The target was the transcription regulator PadR N-terminal domain-containing protein from Bacillota.

Target sequence: MTDKDTPLTEAVYYILLALRKPNHGYGIIQEVERLTGGRVMLGAGTLYGAIQTLEKKMWIEIYSVDTASRKKKEYVITDRGRAAFEAERARLKELLRNAELMEELE

Starting nanobody, numbered sequentially along the chain: QVQLVESGGGLVQVGGSLRLSCVVSGSNFEYYGVGWYRQAPGKRREMVADINSQDNTVYAGSVKGRFTISRDNAKKTSYLQMNNVKPEDTGVYYCRLNSAPDYWGQGTQVTVSS

A model of the two together, with the target as the first chain:
Amino acid sequence: MTDKDTPLTEAVYYILLALRKPNHGYGIIQEVERLTGGRVMLGAGTLYGAIQTLEKKMWIEIYSVDTASRKKKEYVITDRGRAAFEAERARLKELLRNAELMEELE
Amino acid sequence: QVQLVESGGGLVQVGGSLRLSCVVSGSNFEYYGVGWYRQAPGKRREMVADINSQDNTVYAGSVKGRFTISRDNAKKTSYLQMNNVKPEDTGVYYCRLNSAPDYWGQGTQVTVSS
């Protein structure tokens, strides 16, 4: 994990979270929408651009390919992607903790 | 039936080069990543290099700059080019097809001698 890999965009954060279990492109869009109560609604182009980037980083990988369903691909987070996700999660926890500590001093 | 067969292992002198091959049969090879792992006696199996279906690569820090992973989808084969080898590169090298379920080869021995 390098400095250039953080912070993650909100879209990347939720895509990695949705890929803790194998999922295909449309399913990822639906899961992110569900998790955020409709606030984050990924467009197909945004999603597939992010998938391409995450594959390049080796943060996700193809889990399975259904050749009978027009070669529909399922993706899943890798150990490398998990490490990146957990680093960002830790960063966010620190940010929240520090804000809360300042409020307690007031 | 998916089978992976490693070859190209053997004795190599420190500073030398060796090329390992992993031939995959019985799968949709072109869709899946391939990993190379190694295991020295008494040690855990460790990742050496990984290549996905888009030819993106990742290397263990200990081999970066010295080893190169590649793939040839027409031959259903992955290669691990090992340059400037060191004694710590000694071990059994395994290839893995990163499918569900994953598949492993039987391994090929690499021994680096002074």

All structures and outcomes described here were computed, and none was tested experimentally.

The first candidate, isoleucine in place of Tyr31 in the binder's CDR1, ranked worse than the starting design, which served as the baseline. The tyrosine had rested against target Val65 and hydrogen-bonded to target Lys71. With isoleucine the binder could not be placed reliably, suggesting that a short hydrophobic side chain could not stand in for the ring and its hydroxyl.

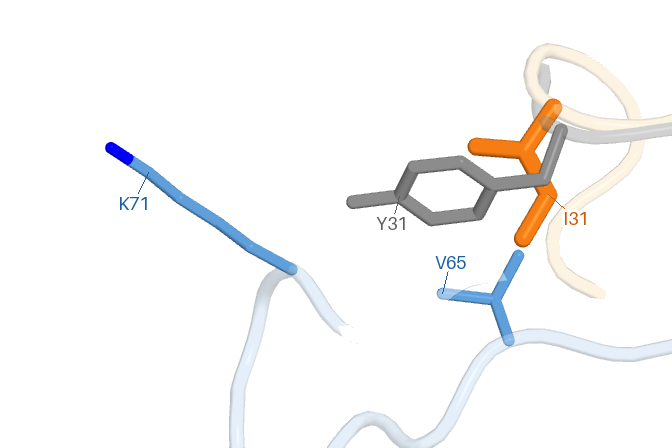
Isoleucine (orange) in place of binder Tyr31 (gray), with target Val65 and Lys71 in blue. Here and below, any dashes link polar atoms that lie close in one sampled model; the description keeps to bonds found in a majority of the models.

Phenylalanine in place of Gln54 and glycine in place of Asn56, both in CDR2, gave a poorer predicted binder. Gln54 had only grazed target Glu55, whereas Asn56 had packed against target Lys56 and Met58. Glycine left no side chain for that packing, but the modelled complex was uncertain and neither substitution could be blamed alone.

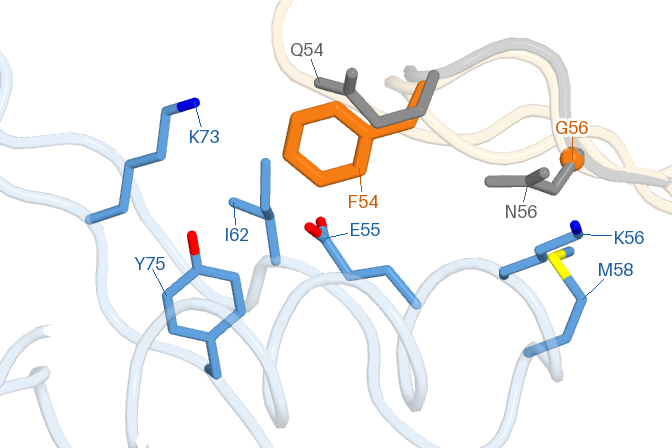
Phenylalanine in place of Gln54 and glycine in place of Asn56, overlaid on the earlier pose near target Glu55, Lys56 and Met58.

Tyrosine in place of Asn56 was also predicted to be harmful. The asparagine's fit against target Lys56 and Met58 gave way to an unresolved binding mode, perhaps because the site could not accommodate a large ring.

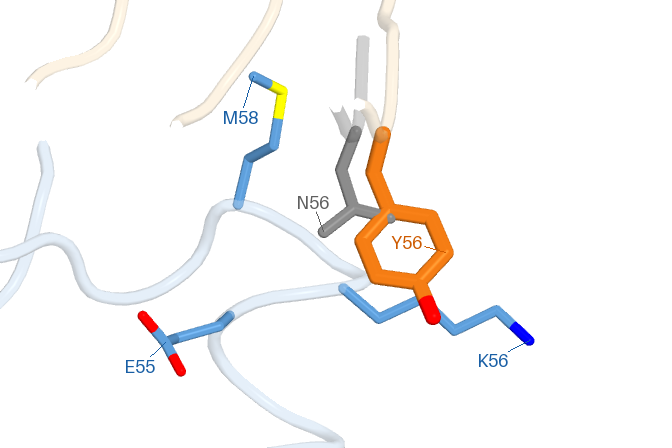
Tyrosine in place of Asn56, beside target Glu55, Lys56 and Met58.

A CDR1 candidate with serine in place of Asn28 and alanine in place of Tyr32 was predicted to bind more weakly. Asn28 had scarcely reached target Thr67, while Tyr32 had lain against target Ile62. No dependable pose emerged. Losing the aromatic packing seemed the likelier cause, though the pair did not isolate it.

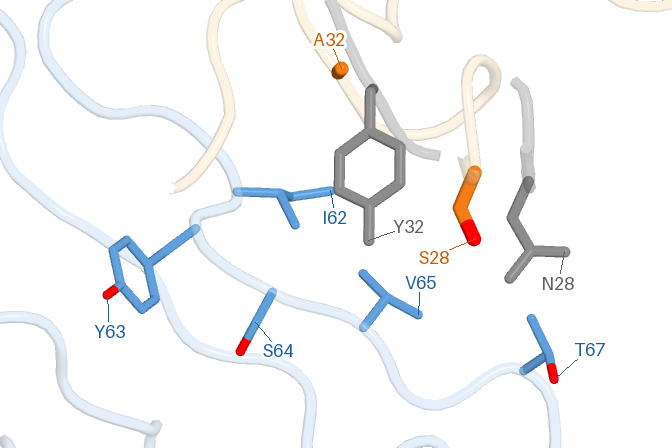
Alanine in place of Tyr32 and serine in place of Asn28, with target Ile62, Val65 and Thr67.

Serine in place of Tyr31 ranked worse, leaving the starting design as the baseline. Where tyrosine had engaged target Val65 and Lys71, serine left the binder's placement in doubt. Neither a small hydroxyl-bearing residue nor isoleucine had sufficed, so the position probably needed tyrosine's reach and broad surface.

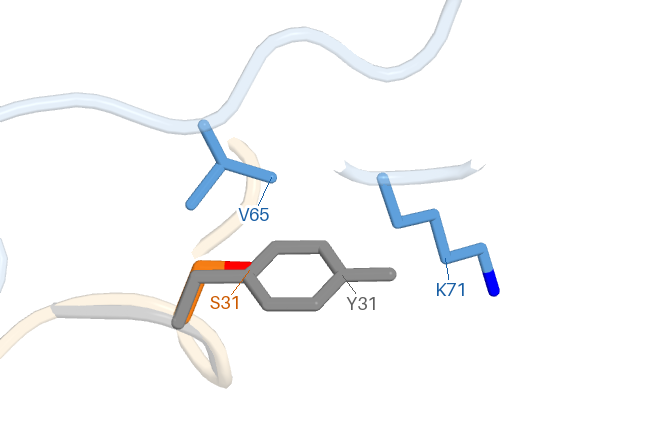
Serine in place of Tyr31, superimposed on the earlier pose with target Val65 and Lys71.

Arginine in place of Asn98 in CDR3 was predicted to bind more tightly. The asparagine had only brushed target Glu61 and Ile62, but the longer, positively charged arginine formed a salt bridge with Glu61, a plausible source of the gain. Binder Tyr31 also picked up packing against target Lys73. This candidate became the baseline.

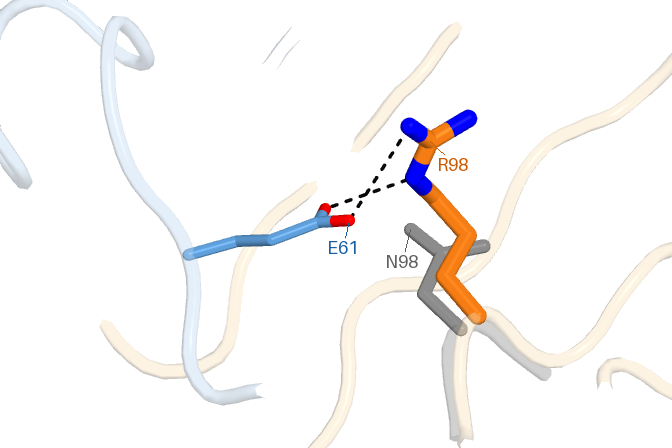
Arginine in place of Asn98, with target Glu61.

On that background, serine in place of Asn56 was expected to reduce affinity and was not kept. Serine preserved the contact with target Met58 but exchanged packing against target Lys56 for a hydrogen bond to its backbone. Binder Tyr32 also gained a hydrogen bond to the backbone of target Val65. The lost packing may have outweighed these bonds, although the contacts gave no clear explanation.

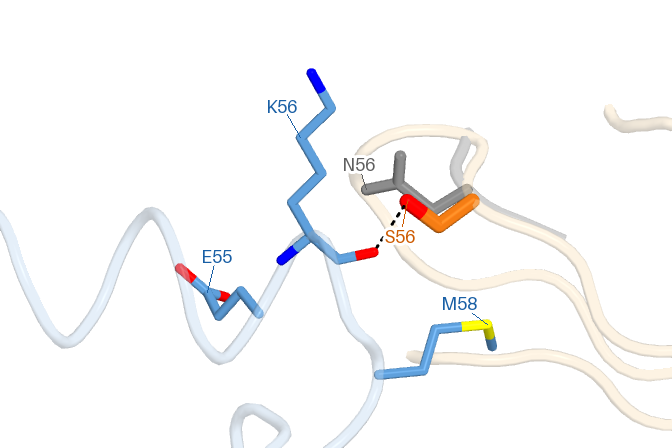
Serine in place of Asn56, near target Glu55, Lys56 and Met58.

Arginine in place of Ser53 and tryptophan in place of Val58, both in CDR2, made a better predicted binder. Ser53 had hardly met target Ile62, whereas arginine packed against it and formed a salt bridge with target Glu55. Tryptophan lay against target Met58 and Arg80, as valine had, but offered a broader surface. Binder Asp50 gained a salt bridge with target Arg80, although binder Arg98 now sat close to that same positive charge. Either substitution could have supplied the benefit, and both entered the baseline.

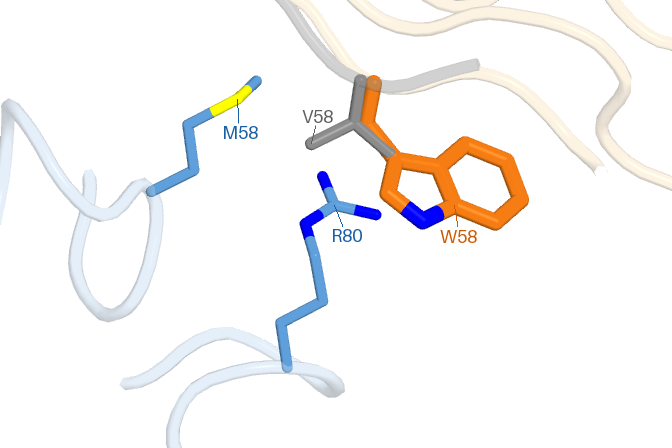
Tryptophan in place of binder Val58, with target Met58 and Arg80.

Aspartate in place of Tyr32 in CDR1 was predicted to bind far more weakly. The tyrosine had covered target Ile62, and without it no trustworthy complex was obtained. A short, charged side chain was presumably a poor partner for that hydrophobic surface, consistent with the earlier candidate that carried alanine here.

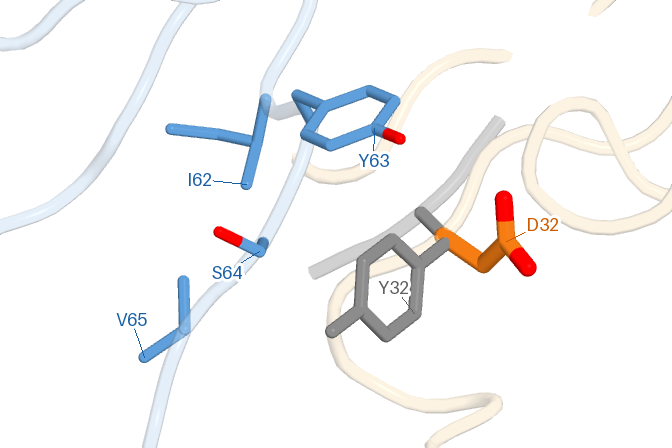
Aspartate in place of Tyr32, alongside target Ile62, Tyr63, Ser64 and Val65.

Arginine in place of Asn52 in CDR2 ranked far worse. The asparagine had hydrogen-bonded to the backbone of target Glu55 and nestled against target Met58. Arginine left the binding geometry uncertain, possibly because it was too long to make such a close backbone contact.

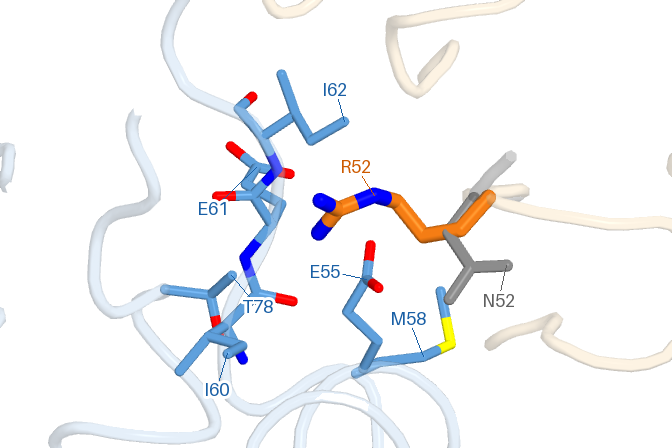
Arginine in place of Asn52, laid onto the earlier pose among target Glu55, Met58, Glu61 and Ile62.

Histidine in place of Arg53, together with valine in place of Asn56, gave a poorer predicted binder. Histidine still touched target Ile62 and packed against target Glu55, but a hydrogen bond replaced the salt bridge to that glutamate. Valine retained the asparagine's contacts with target Lys56 and Met58. The lost charge pairing was the most visible explanation, though a cost from valine could not be excluded.

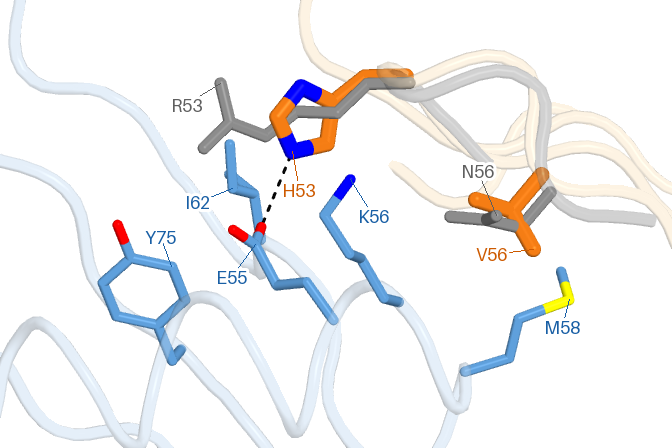
Histidine in place of Arg53 and valine in place of Asn56, with target Glu55, Lys56, Met58 and Ile62.

Arginine in place of Ser99 in CDR3 was predicted to be harmless but brought no clear gain, so the baseline stood. Both side chains merely skimmed target Tyr63, and the added charge found no partner on the target.

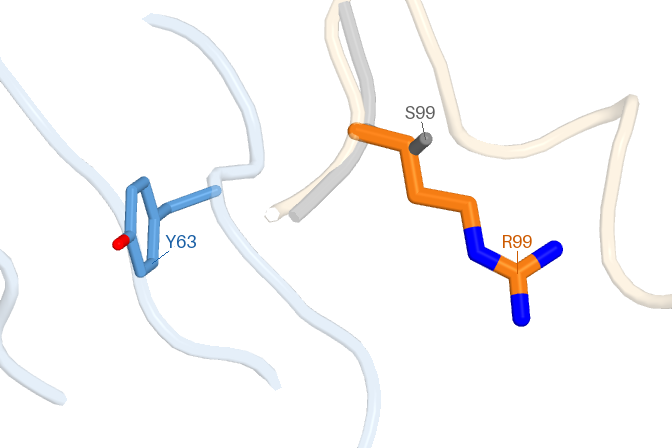
Arginine in place of Ser99, near target Tyr63.

Glutamate in place of Asp50 and serine in place of Asn56, both in CDR2, were together expected to enhance affinity, and both joined the baseline. Glutamate kept the packing against target Met58 and the salt bridge with target Arg80, though it no longer packed against Arg80 and lay near the like-charged target Glu61. Serine again bonded to the backbone of target Lys56 and touched Met58. Binder Arg98 lost its packing against Glu61 but kept that salt bridge and was no longer close to Arg80. Because serine alone had ranked worse, glutamate and the relief of that repulsion may have driven the gain, but the background had changed between the two comparisons.

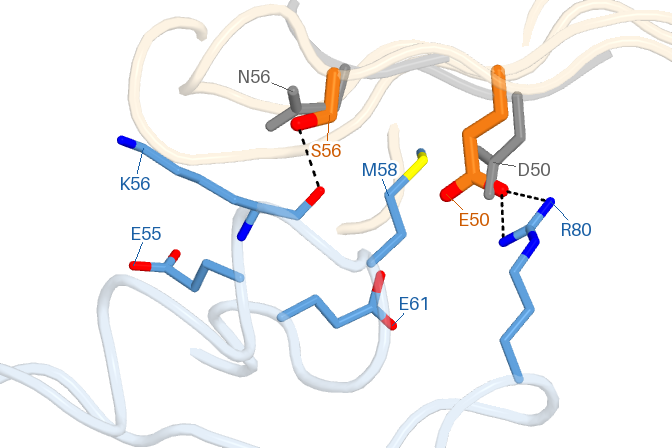
Glutamate in place of Asp50 and serine in place of Asn56, with target Lys56, Met58, Glu61 and Arg80.

Leucine in place of Ser56 and leucine in place of Ser99 made a much poorer predicted binder, with no reliable pose. Ser56 had bonded to the backbone of target Lys56 and touched target Met58, while Ser99 had made only glancing contact with target Tyr63. Since position 99 had tolerated arginine, suspicion fell mainly on the bulkier, nonpolar side chain at binder position 56.

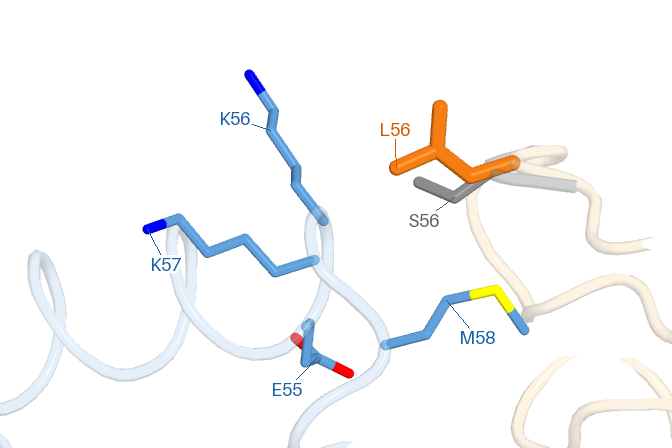
Leucine in place of Ser56, beside target Glu55, Lys56, Lys57 and Met58.

Serine in place of Asn52 was expected to reduce affinity greatly. It touched target Met58 but lacked the asparagine's hydrogen bond to the backbone of target Glu55. Binder Gln54 gained packing against Glu55, while binder Tyr32 lost its contact with target Ser64 and its bond to the backbone of target Val65. With both a longer and a shorter replacement faring badly, asparagine's length and bonding geometry appeared important.

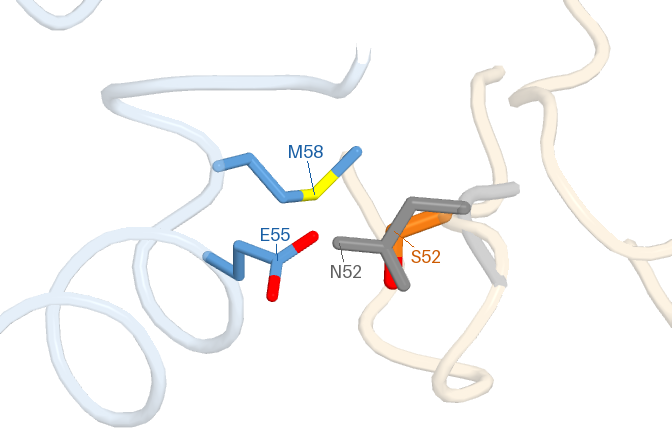
Serine in place of Asn52, with target Glu55 and Met58.

Serine in place of Asn28 in CDR1 and aspartate in place of Ser56 in CDR2 ranked far worse. Binder position 28 lost its faint contacts with target Val65 and Thr67. Aspartate packed against target Lys56 and Met58, trading serine's backbone hydrogen bond for a salt bridge with Lys56. The binder shifted, however: its Tyr31 left target Lys73, its Tyr32 lost the bond to target Val65, and its Trp58 came off target Met58. These losses probably outweighed the new salt bridge, though the shift could not be assigned to one substitution.

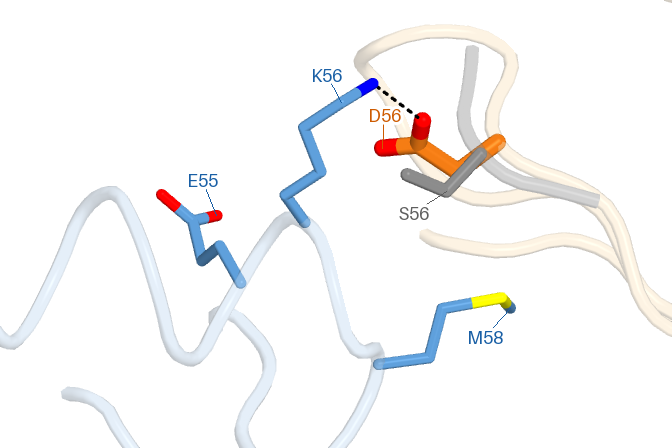
Aspartate in place of Ser56, near target Glu55, Lys56 and Met58.

The best design carried glutamate in place of Asp50, arginine in place of Ser53, serine in place of Asn56, tryptophan in place of Val58 and arginine in place of Asn98. It ranked far better than the start, and its interface was modelled with confidence.

Final sequence: QVQLVESGGGLVQVGGSLRLSCVVSGSNFEYYGVGWYRQAPGKRREMVAEINRQDSTWYAGSVKGRFTISRDNAKKTSYLQMNNVKPEDTGVYYCRLRSAPDYWGQGTQVTVSS

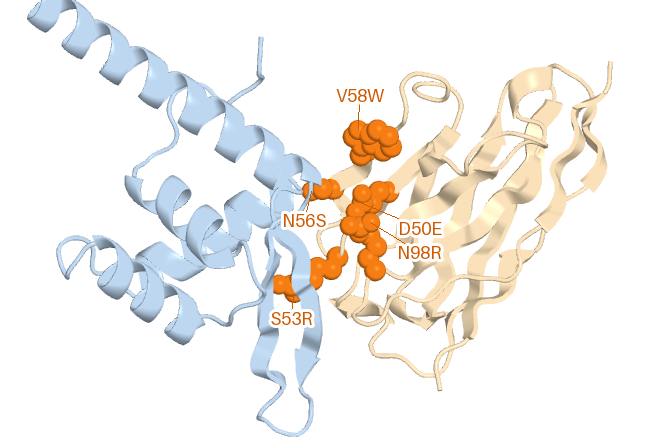
The whole final complex, with the target pale blue, the binder pale orange and the side chains that differ from the start as orange spheres.

Overall, the predictions favored a binder that combined aromatic packing with well-placed charges. In CDR1 they favored tyrosines at 31 and 32, which together covered target Ile62, Ser64, Val65 and Lys73. They favored designs whose long charged side chains met opposite charges: binder Arg98 with target Glu61, binder Arg53 with target Glu55, and binder Glu50 with target Arg80. Binder Asn52 supplied a bond to the target backbone, and binder Trp58 covered target Met58 and Arg80. Of the retained substitutions, only Arg98 was shown to improve the prediction on its own.

Binder position 56 appeared best suited to a small, neutral, polar residue, either asparagine or, alongside Glu50, serine. The predictions argued against removing either CDR1 ring at 31 and 32 or changing the length of Asn52, and against candidates with glycine or a bulky, hydrophobic or acidic residue at 56, even when that residue added a salt bridge.